Student: Which surface does this antibody Fv cover on its target, the OCT domain of the GTPase Obg from Dictyoglomus thermophilum?

The target sequence is: IQETKEGRVETEEIPEVIREKDLWILKDKKTESLANKLDLYNPQAFSYFSNYIKRRGIIKLINRAKVKDGEKIKIGDYIFKYNA

The starting antibody is: VH: EVQLVESGGGLVKPGGSLRLSCAASGFTISKYTMHWVRQTPEKRLEWVATITPKHSSTYFPDSVKGRFTISRDNAKNSLYLQMNSLRAEDTAVYYCARPYGEVVGGYDYGMDVWGQGTTVTVSS VL: DIVMTQTPLSLSVTPGQPASISCKSSQRPGSSFFGAGYNWYLQKPGQSPQLLIYYVDDRFSGVPDRFSGSGSGTDFTLKISRVEAEDVGVYYCMQQYLSSITFGGGTKVEIK

In silico complex, binder last:
Amino acid sequence: IQETKEGRVETEEIPEVIREKDLWILKDKKTESLANKLDLYNPQAFSYFSNYIKRRGIIKLINRAKVKDGEKIKIGDYIFKYNA
Amino acid sequence: EVQLVESGGGLVKPGGSLRLSCAASGFTISKYTMHWVRQTPEKRLEWVATITPKHSSTYFPDSVKGRFTISRDNAKNSLYLQMNSLRAEDTAVYYCARPYGEVVGGYDYGMDVWGQGTTVTVSS
Amino acid sequence: DIVMTQTPLSLSVTPGQPASISCKSSQRPGSSFFGAGYNWYLQKPGQSPQLLIYYVDDRFSGVPDRFSGSGSGTDFTLKISRVEAEDVGVYYCMQQYLSSITFGGGTKVEIK
């Protein structure tokens, strides 16, 4: 699928976001695991995490899902309001 | 049933120290971010300390950083604020407060449980 | 340093009339993807603060629907559609982004 670029044929998780009532939930084990390891109140940890979700395409995913400004997104144990 | 009770307030001279306690009941304090917030005689609310459940990281505004420390004792289900080098402007009613919900980090849902407060007076 | 400017400092309202409280942040809260939290509290006479509104416009459980929050950017508003005697007290806005928490100066609401 998406890349087998190293010749690996693994079920590489493709991030997705689902809507549950008034909450959007990110489904991506790697991103959720990273968020849960970090104290996102800490600015350096937050900066690291922010760069990670950018590189992983999470920001683009949220845009494609048409999440609106101010709606809530859950990533692992954390809930954030989206700034569109 | 969820309750927070502060204690340890009193009168102290400038430069002195005081330790406040906050006993939690009806919930497990170690699962929540916890805050200390103070209310000045002018009725302004000021955040003074935060401790998070993950890594027990602590955060303070510049006005108290280096003078105050926050800790918790999970076995006693209690939160503490150690205040050193106290100043007249530290005079306030001190509340401990719990965020709404069990979600840690990011944006807590605001502080839905507050204690009744304990009064600290710093005066010559 | 975030400063939350809350206006007016006090309101004297005829029962049943609306009230509106403004809170302005000195900086746009949050980052390009992560928004800040905005909350409103009421402190009734002799009581501890109680949560009314969180996340700008979400009513906390048990809060009457005459209370509503709104806002975007740096400008946030709490409205009470019909003020009742039990609404007397001091209202505070609060901003939170990561570990940073800042309260507004408060608005005293009285019935005249």
């Amino acid at each position: 699928i998406q890349e087998t670029k190293e010749g690996r044929v693994e079920t590489e998780e493709i991030p997705e976001v689902i809507r549950e009532k008034d909450l959007w939930i990110l489904k991506d084990k790697k991103t959720e695991s990273l968020a849960n390891k970090l104290d996102l109140y800490n600015p350096q940890a937050f900066s690291y995490f922010s760069n990670y979700i950018k590189r992983r395409g999470i920001i683009k995913l949220i845009n494609r899902a048409k999440v609106k400004d101010g709606e809530k997104i859950k990533i692992g144990d954390y809930i954030f309001k989206y700034n569109a | 049933e969820v309750q927070l009770v502060e204690s340890g307030g009193g009168l102290v001279k400038p430069g002195g120290s005081l330790r406040l306690s906050c006993a939690a009941s009806g919930f497990t304090i170690s699962k929540y971010t916890m805050h200390w917030v103070r209310q000045t005689p002018e009725k302004r609310l000021e955040w003074v300390a935060t401790i998070t459940p993950k890594h027990s990281s602590t955060y303070f505004p510049d006005s108290v950083k280096g003078r105050f420390t926050i800790s918790r004792d999970n076995a006693k289900n209690s939160l503490y604020l150690q205040m050193n080098s106290l100043r007249a402007e530290d005079t306030a009613v001190y509340y401990c407060a719990r965020p709404y919900g069990e979600v840690v980090g990011g944006y807590d849902y605001g502080m839905d449980v507050w204690g009744q407060g304990t009064t600290v007076t710093v005066s010559s | 340093d975030i400063v939350m400017t809350q206006t007016p400092l006090s309101l004297s309202v005829t029962p049943g009339q609306p009230a509106s409280i403004s809170c302005k942040s000195s900086q746009r809260p949050g980052s390009s993807f992560f928004g800040a939290g905005y909350n409103w509290y009421l402190q009734k006479p002799g009581q501890s603060p109680q949560l009314l509104i969180y996340y700008v416009d979400d009513r906390f459980s048990g809060v009457p629907d005459r209370f509503s929050g709104s806002g975007s950017g740096t400008d946030f508003t709490l409205k009470i559609s019909r003020v009742e005697a039990e609404d007397v007290g001091v209202y505070y806005c609060m901003q939170q982004y990561l570990s940073s928490i800042t309260f507004g100066g408060g608005t005293k609401v009285e019935i005249k």

Tutor: It covers the target's loop around D39 and Y41, a helical face bearing F46 and I53, and the strand from Y78 to Y82. Numbering runs sequentially along each chain, not by an antibody scheme. Nothing here is measured: the structures and all effects on binding are a model's predictions.

Student: What happens in the first round, with light-chain F33E + Q96F?

Tutor: Predicted binding is about the same, so the starting design remains the current lead. Light-chain F33 lies against target I53, I59, I62 and Y82. Glutamate keeps I59 and forms a salt bridge with target K54, which may offset the lost packing. Light-chain position 96 goes from grazing target Y41 to no lasting contact.

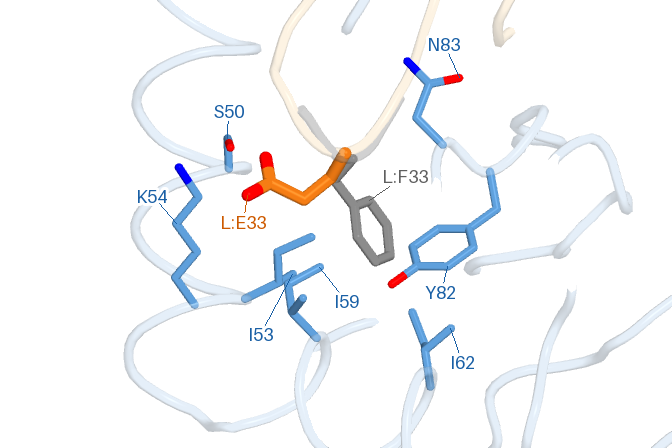
Light-chain F33E near target I53, K54 and I59, with the old side chain gray, the new one orange and target residues blue. Here and below, any dashes link polar atoms that lie close in one sampled model; the text counts only contacts that most of the models share.

Student: And heavy-chain Y107D + D108L?

Tutor: The pair is predicted to bind no differently and is dropped. Y107D gives up contact with target F80, while D108L trades a hydrogen bond to target Y41 for packing against Y78, I79 and F80. One hydrophobic contact may be substituting for another.

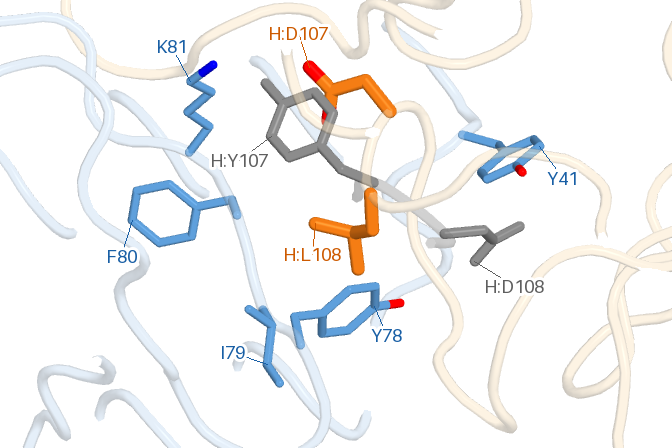
Heavy-chain Y107D + D108L beside target Y41, Y78, I79 and F80.

Student: What about light-chain F34I + G35P?

Tutor: That design is predicted to bind worse. Light-chain F34 nestles among target F46, F49, I53 and F80, whereas isoleucine meets K81 in a shifted pose. Proline, which has no amide hydrogen, loses glycine's backbone hydrogen bond with target K81. Either replacement could be responsible.

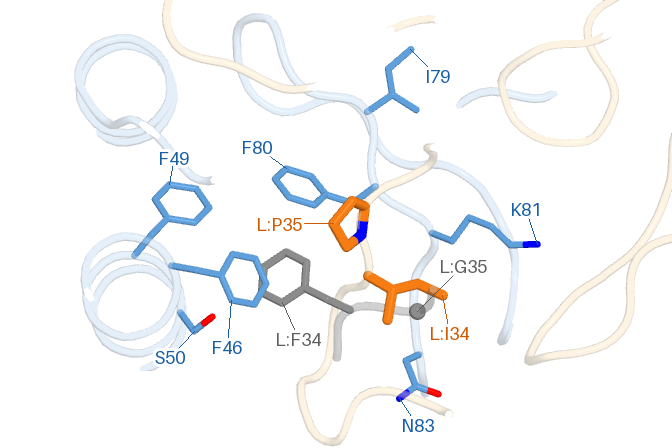
Light-chain F34I + G35P with target F46, F49, F80 and K81.

Student: How does heavy-chain T33V + light-chain L98V fare?

Tutor: It is predicted to bind better and becomes the current lead. Heavy-chain V33 rests on target Y41 as threonine does, but a methyl in place of the hydroxyl may suit the ring. Light-chain V98 keeps leucine's contacts with target Y41 and F46 and adds P43. Their contributions cannot be separated.

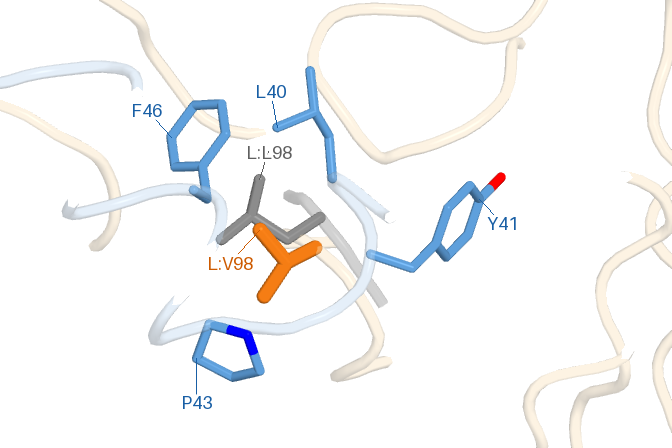
Light-chain L98V beside target Y41, P43 and F46.

Student: What does heavy-chain Y107I + light-chain G30D do?

Tutor: Predicted binding stays level, so neither is kept. Heavy-chain Y107 only skims the target in this lead, while isoleucine packs against target L40, Y41, Y78 and F80. Light-chain position 30 stays unengaged. The contacts do not explain why the extra packing brings nothing.

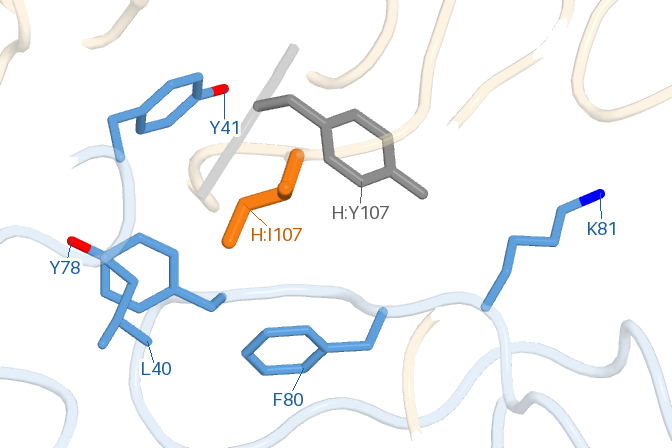
Heavy-chain Y107I among target L40, Y41, Y78 and F80.

Student: And heavy-chain H55F alone?

Tutor: It is expected to bind about as well, and the lead stands. Histidine hydrogen-bonds to the backbone of target K37 and touches D39. Phenylalanine cannot make that bond but lies along K37, L38 and D39, apparently an even exchange.

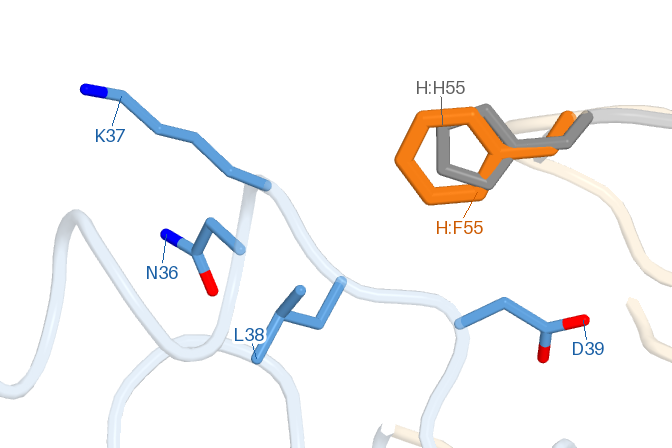
Heavy-chain H55F alongside target K37, L38 and D39.

Student: What comes of light-chain S32H?

Tutor: There is no real change in predicted binding, so serine stays. Both side chains merely brush target N83, which suggests that neither contributes much.

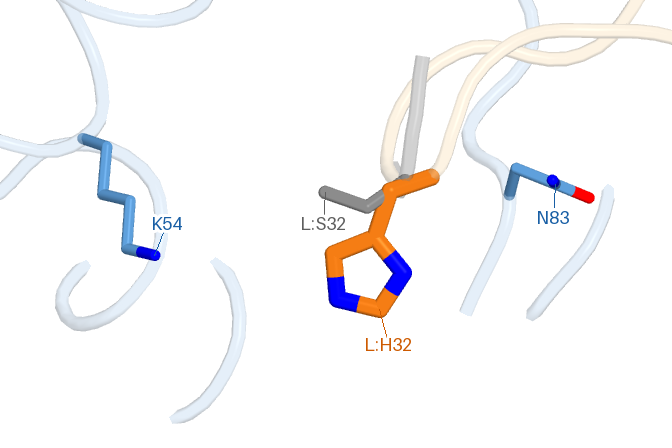
Light-chain S32H near target K54 and N83.

Student: How about heavy-chain S57H + light-chain S99F?

Tutor: The pair is predicted to bind worse, and the model cannot place the antibody reliably. In the current lead, heavy-chain S57 hydrogen-bonds to target D39, and light-chain S99 to the backbone of target Y41. Rings may be too bulky for these close polar contacts, but the new contacts are unknown.

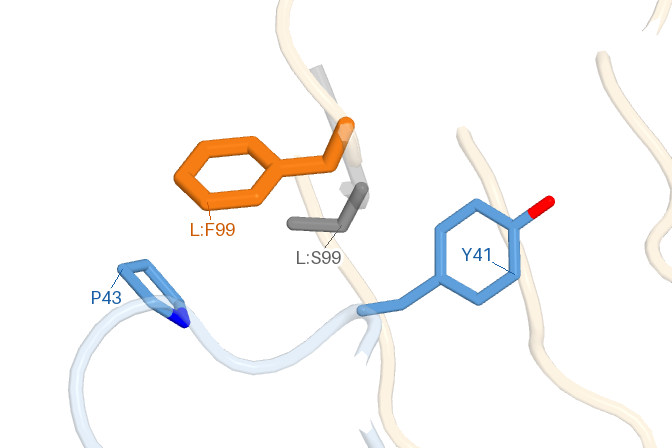
Light-chain S99F with target Y41 and P43.

Student: What is the effect of light-chain S31Q + F34I?

Tutor: Worse binding is predicted, and the pose moves. Isoleucine retains target F46 and F80 but loses phenylalanine's reach to I53 and Y82. Light-chain position 31 only grazes the target either way. Both rounds with F34I go the same way, suggesting that the larger ring matters, though neither isolates it.

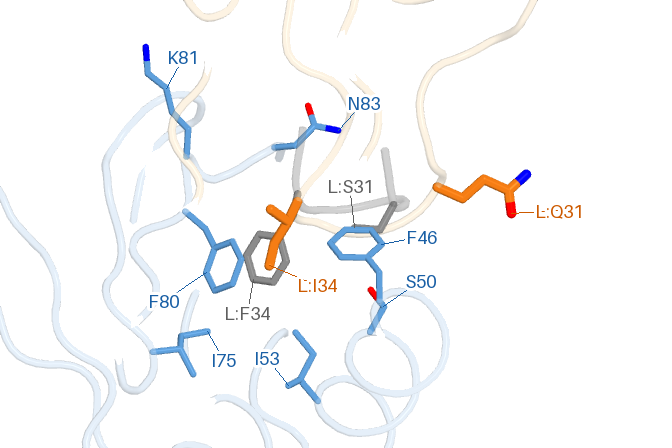
Light-chain S31Q + F34I near target F46, I53 and F80.

Student: And heavy-chain K54F + D108V?

Tutor: This too is predicted to bind worse. Heavy-chain K54 makes a salt bridge with target D77 and a hydrogen bond to the N36 backbone; phenylalanine can make neither and leans on D39. D108V loses a backbone hydrogen bond to target Y41, and the pose shifts. Lost polar contacts at either site are a plausible cause.

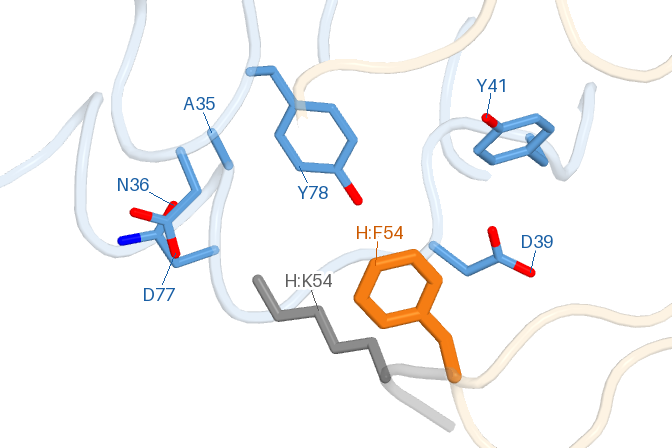
Heavy-chain K54F near target N36, D39 and D77.

Student: What happens with light-chain G35K?

Tutor: It is predicted to bind far better and takes over as the current lead. Glycine offers only a backbone hydrogen bond with target K81. Lysine preserves it, forms a salt bridge with target D69, packs along K81 and N83, and hydrogen-bonds to N83. This lone replacement earns the credit, probably because its long side chain covers surface while carrying a positive charge to an acidic residue.

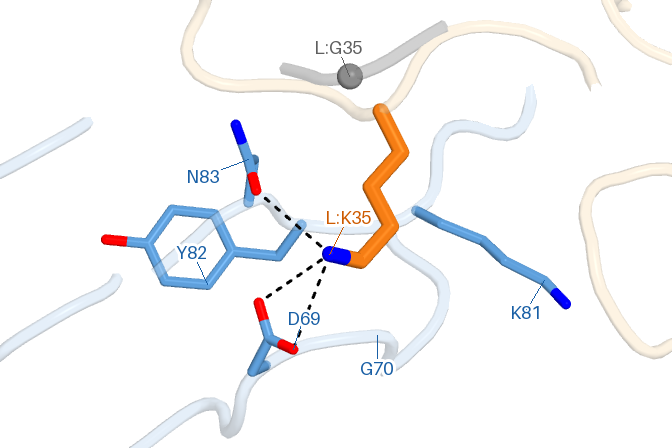
Light-chain G35K with target D69, K81 and N83.

Student: How does light-chain F34R + Y97H compare with that?

Tutor: The model predicts it to bind worse. Light-chain F34 now contacts target I53 and F80; arginine touches F46 and F80 and hydrogen-bonds to Y78, leaving I53. Light-chain position 97 stays on target F46. A charge in this hydrophobic patch may be costly, although Y97H could contribute.

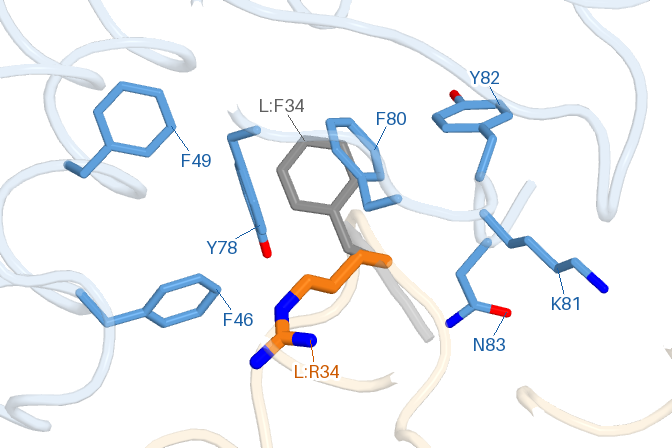
Light-chain F34R among target F46, Y78 and F80.

Student: What about heavy-chain Y100L + V104S?

Tutor: Binding is predicted to be much the same, and the lead is unchanged. Heavy-chain position 100 has no persistent target contact with either residue. V104S swaps packing on target D77 and Y78 for a backbone hydrogen bond to Y78, so that packing seems dispensable.

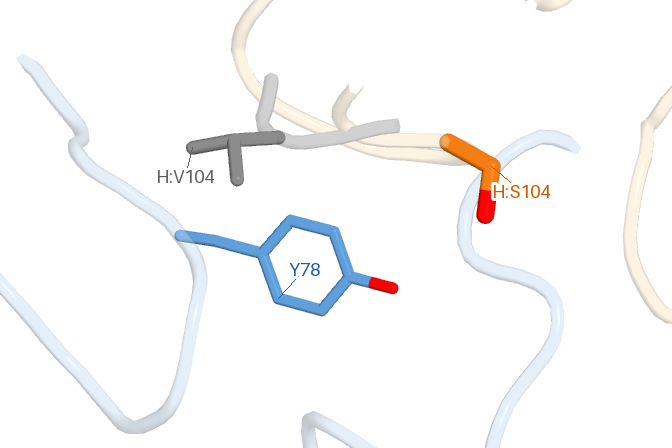
Heavy-chain V104S by target Y78, with the old binder laid onto the new pose.

Student: And light-chain S31D?

Tutor: It leaves predicted binding about where it is and is not carried forward. Neither serine nor aspartate steadily touches the target here, so the new charge presumably finds no partner.

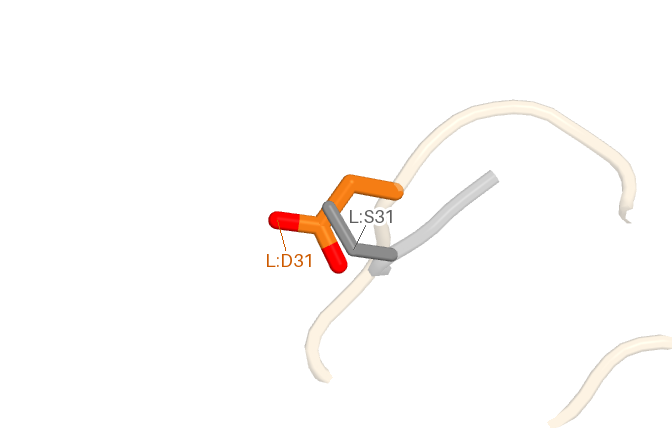
Light-chain S31D, with no target residue close enough to draw.

Student: What does heavy-chain V104D + light-chain F33I give?

Tutor: That design is predicted to bind slightly better, making it the current lead. Light-chain I33 keeps target I53, I59 and the backbone bond with N83, exchanging K54 for S50. V104D replaces packing on target D77 and Y78 with a negative charge near D77, which should repel. Nearby residues gain packing, including light-chain F34 on target I75, but the source of the small gain is unclear.

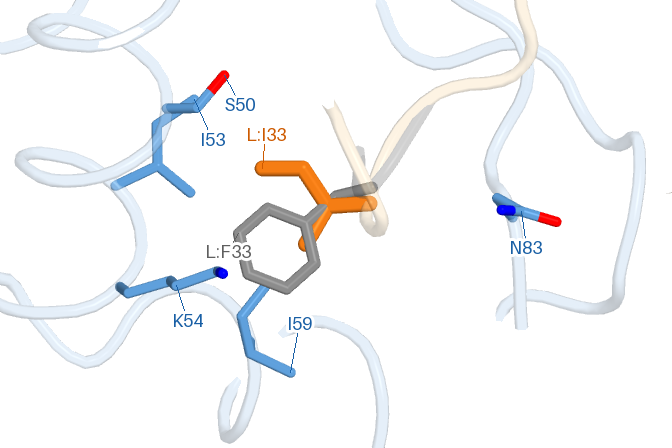
Light-chain F33I beside target S50, I53 and I59.

Student: How about heavy-chain T52I + P99H?

Tutor: It is predicted to bind neither better nor worse, so both are left behind. Isoleucine sits against target Y41 as threonine does. Histidine adds a hydrogen bond to Y41 where proline has no steady contact, yet the pair shows no net benefit.

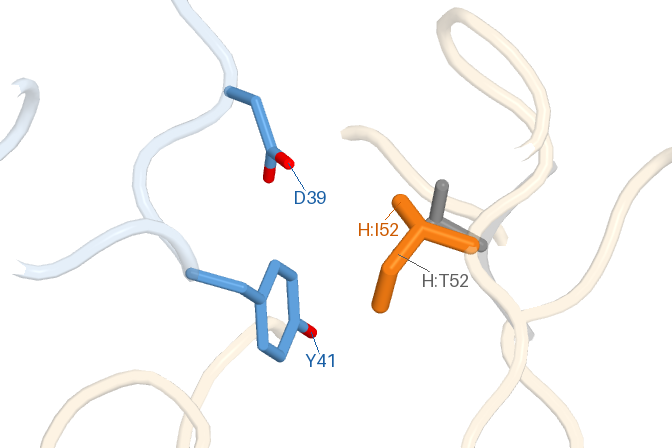
Heavy-chain T52I next to target D39 and Y41.

Student: What follows from light-chain K35E + V98L?

Tutor: Far worse binding is predicted. Glutamate keeps the backbone bond with target K81, but the salt bridge with D69 becomes a meeting of like charges, and the hydrogen bond to N83 disappears. Leucine touches the same target residues as valine, so the charge reversal is the likelier cause.

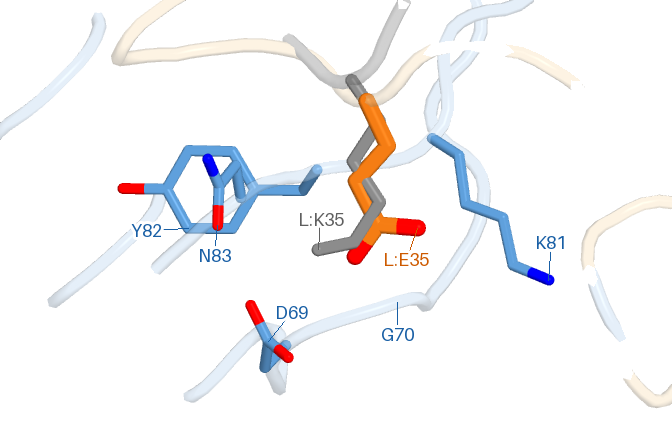
Light-chain K35E near target D69, K81 and N83.

Student: And light-chain K35E + V98P?

Tutor: Again the design is predicted to bind far worse. Glutamate faces target D69 as before, while proline keeps target Y41 and F46 but loses P43. A similar drop with a different partner replacement strengthens the case against K35E.

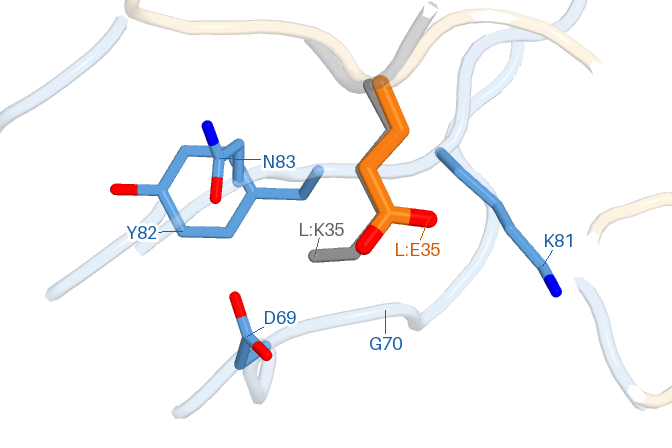
Light-chain K35E with target D69, G70 and K81.

Student: What about heavy-chain D104V + light-chain K35S?

Tutor: The pair is predicted to bind far worse. Of lysine's contacts, serine retains only the backbone bond with target K81. D104V removes the like charge beside target D77 and leaves only a glancing contact. This suggests that losing lysine's reach and charge is costly even without repulsion.

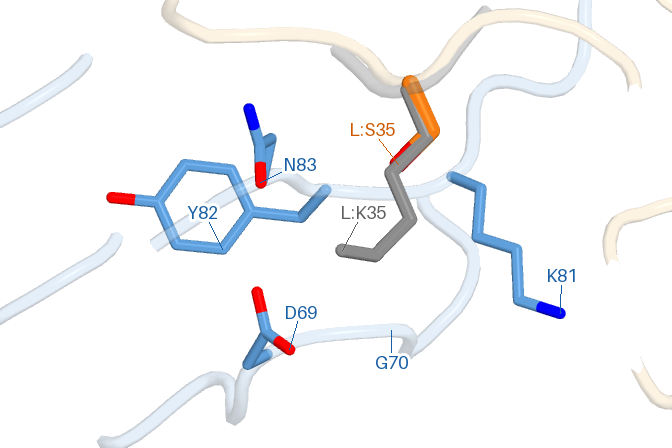
Light-chain K35S near target D69, K81 and N83.

Student: Which design comes out best overall?

Tutor: The one carrying heavy-chain T33V + V104D and light-chain F33I + G35K + L98V. It is predicted to bind far better than the start, with a confidently modelled interface.

Its sequence is: VH: EVQLVESGGGLVKPGGSLRLSCAASGFTISKYVMHWVRQTPEKRLEWVATITPKHSSTYFPDSVKGRFTISRDNAKNSLYLQMNSLRAEDTAVYYCARPYGEVDGGYDYGMDVWGQGTTVTVSS VL: DIVMTQTPLSLSVTPGQPASISCKSSQRPGSSIFKAGYNWYLQKPGQSPQLLIYYVDDRFSGVPDRFSGSGSGTDFTLKISRVEAEDVGVYYCMQQYVSSITFGGGTKVEIK

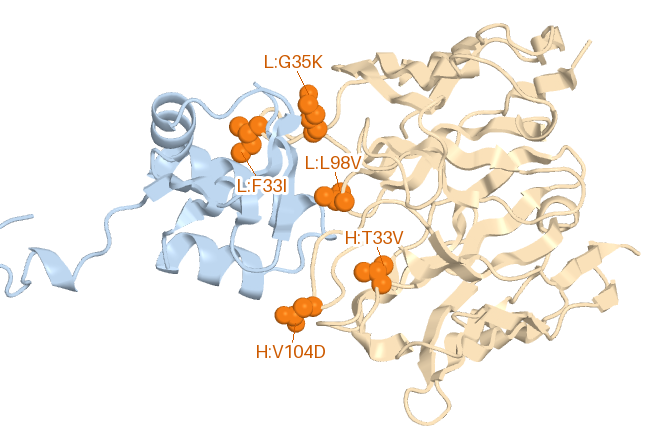
The whole final complex, target pale blue and binder pale orange, with side chains that differ from the start as orange spheres.

Student: So what does this target want from a binder?

Tutor: The predictions most clearly favor lysine at light-chain 35, reaching target D69 and lying along K81 and N83. Paired replacements suggest keeping phenylalanine at light-chain 34 against target I53 and F80, while light-chain 33 is more tolerant. Around target Y41, the predictions favor valines at heavy-chain 33 and light-chain 98, taken together. They also lean toward heavy-chain K54 opposite target D77, and small hydrogen-bonding serines at heavy-chain 57 and light-chain 99 for the target's D39 to Y41 loop.

Above all, they argue against glutamate or serine at light-chain 35. Less firmly, they discourage isoleucine or arginine at light-chain 34, and bulky rings in place of heavy-chain K54 or those serines.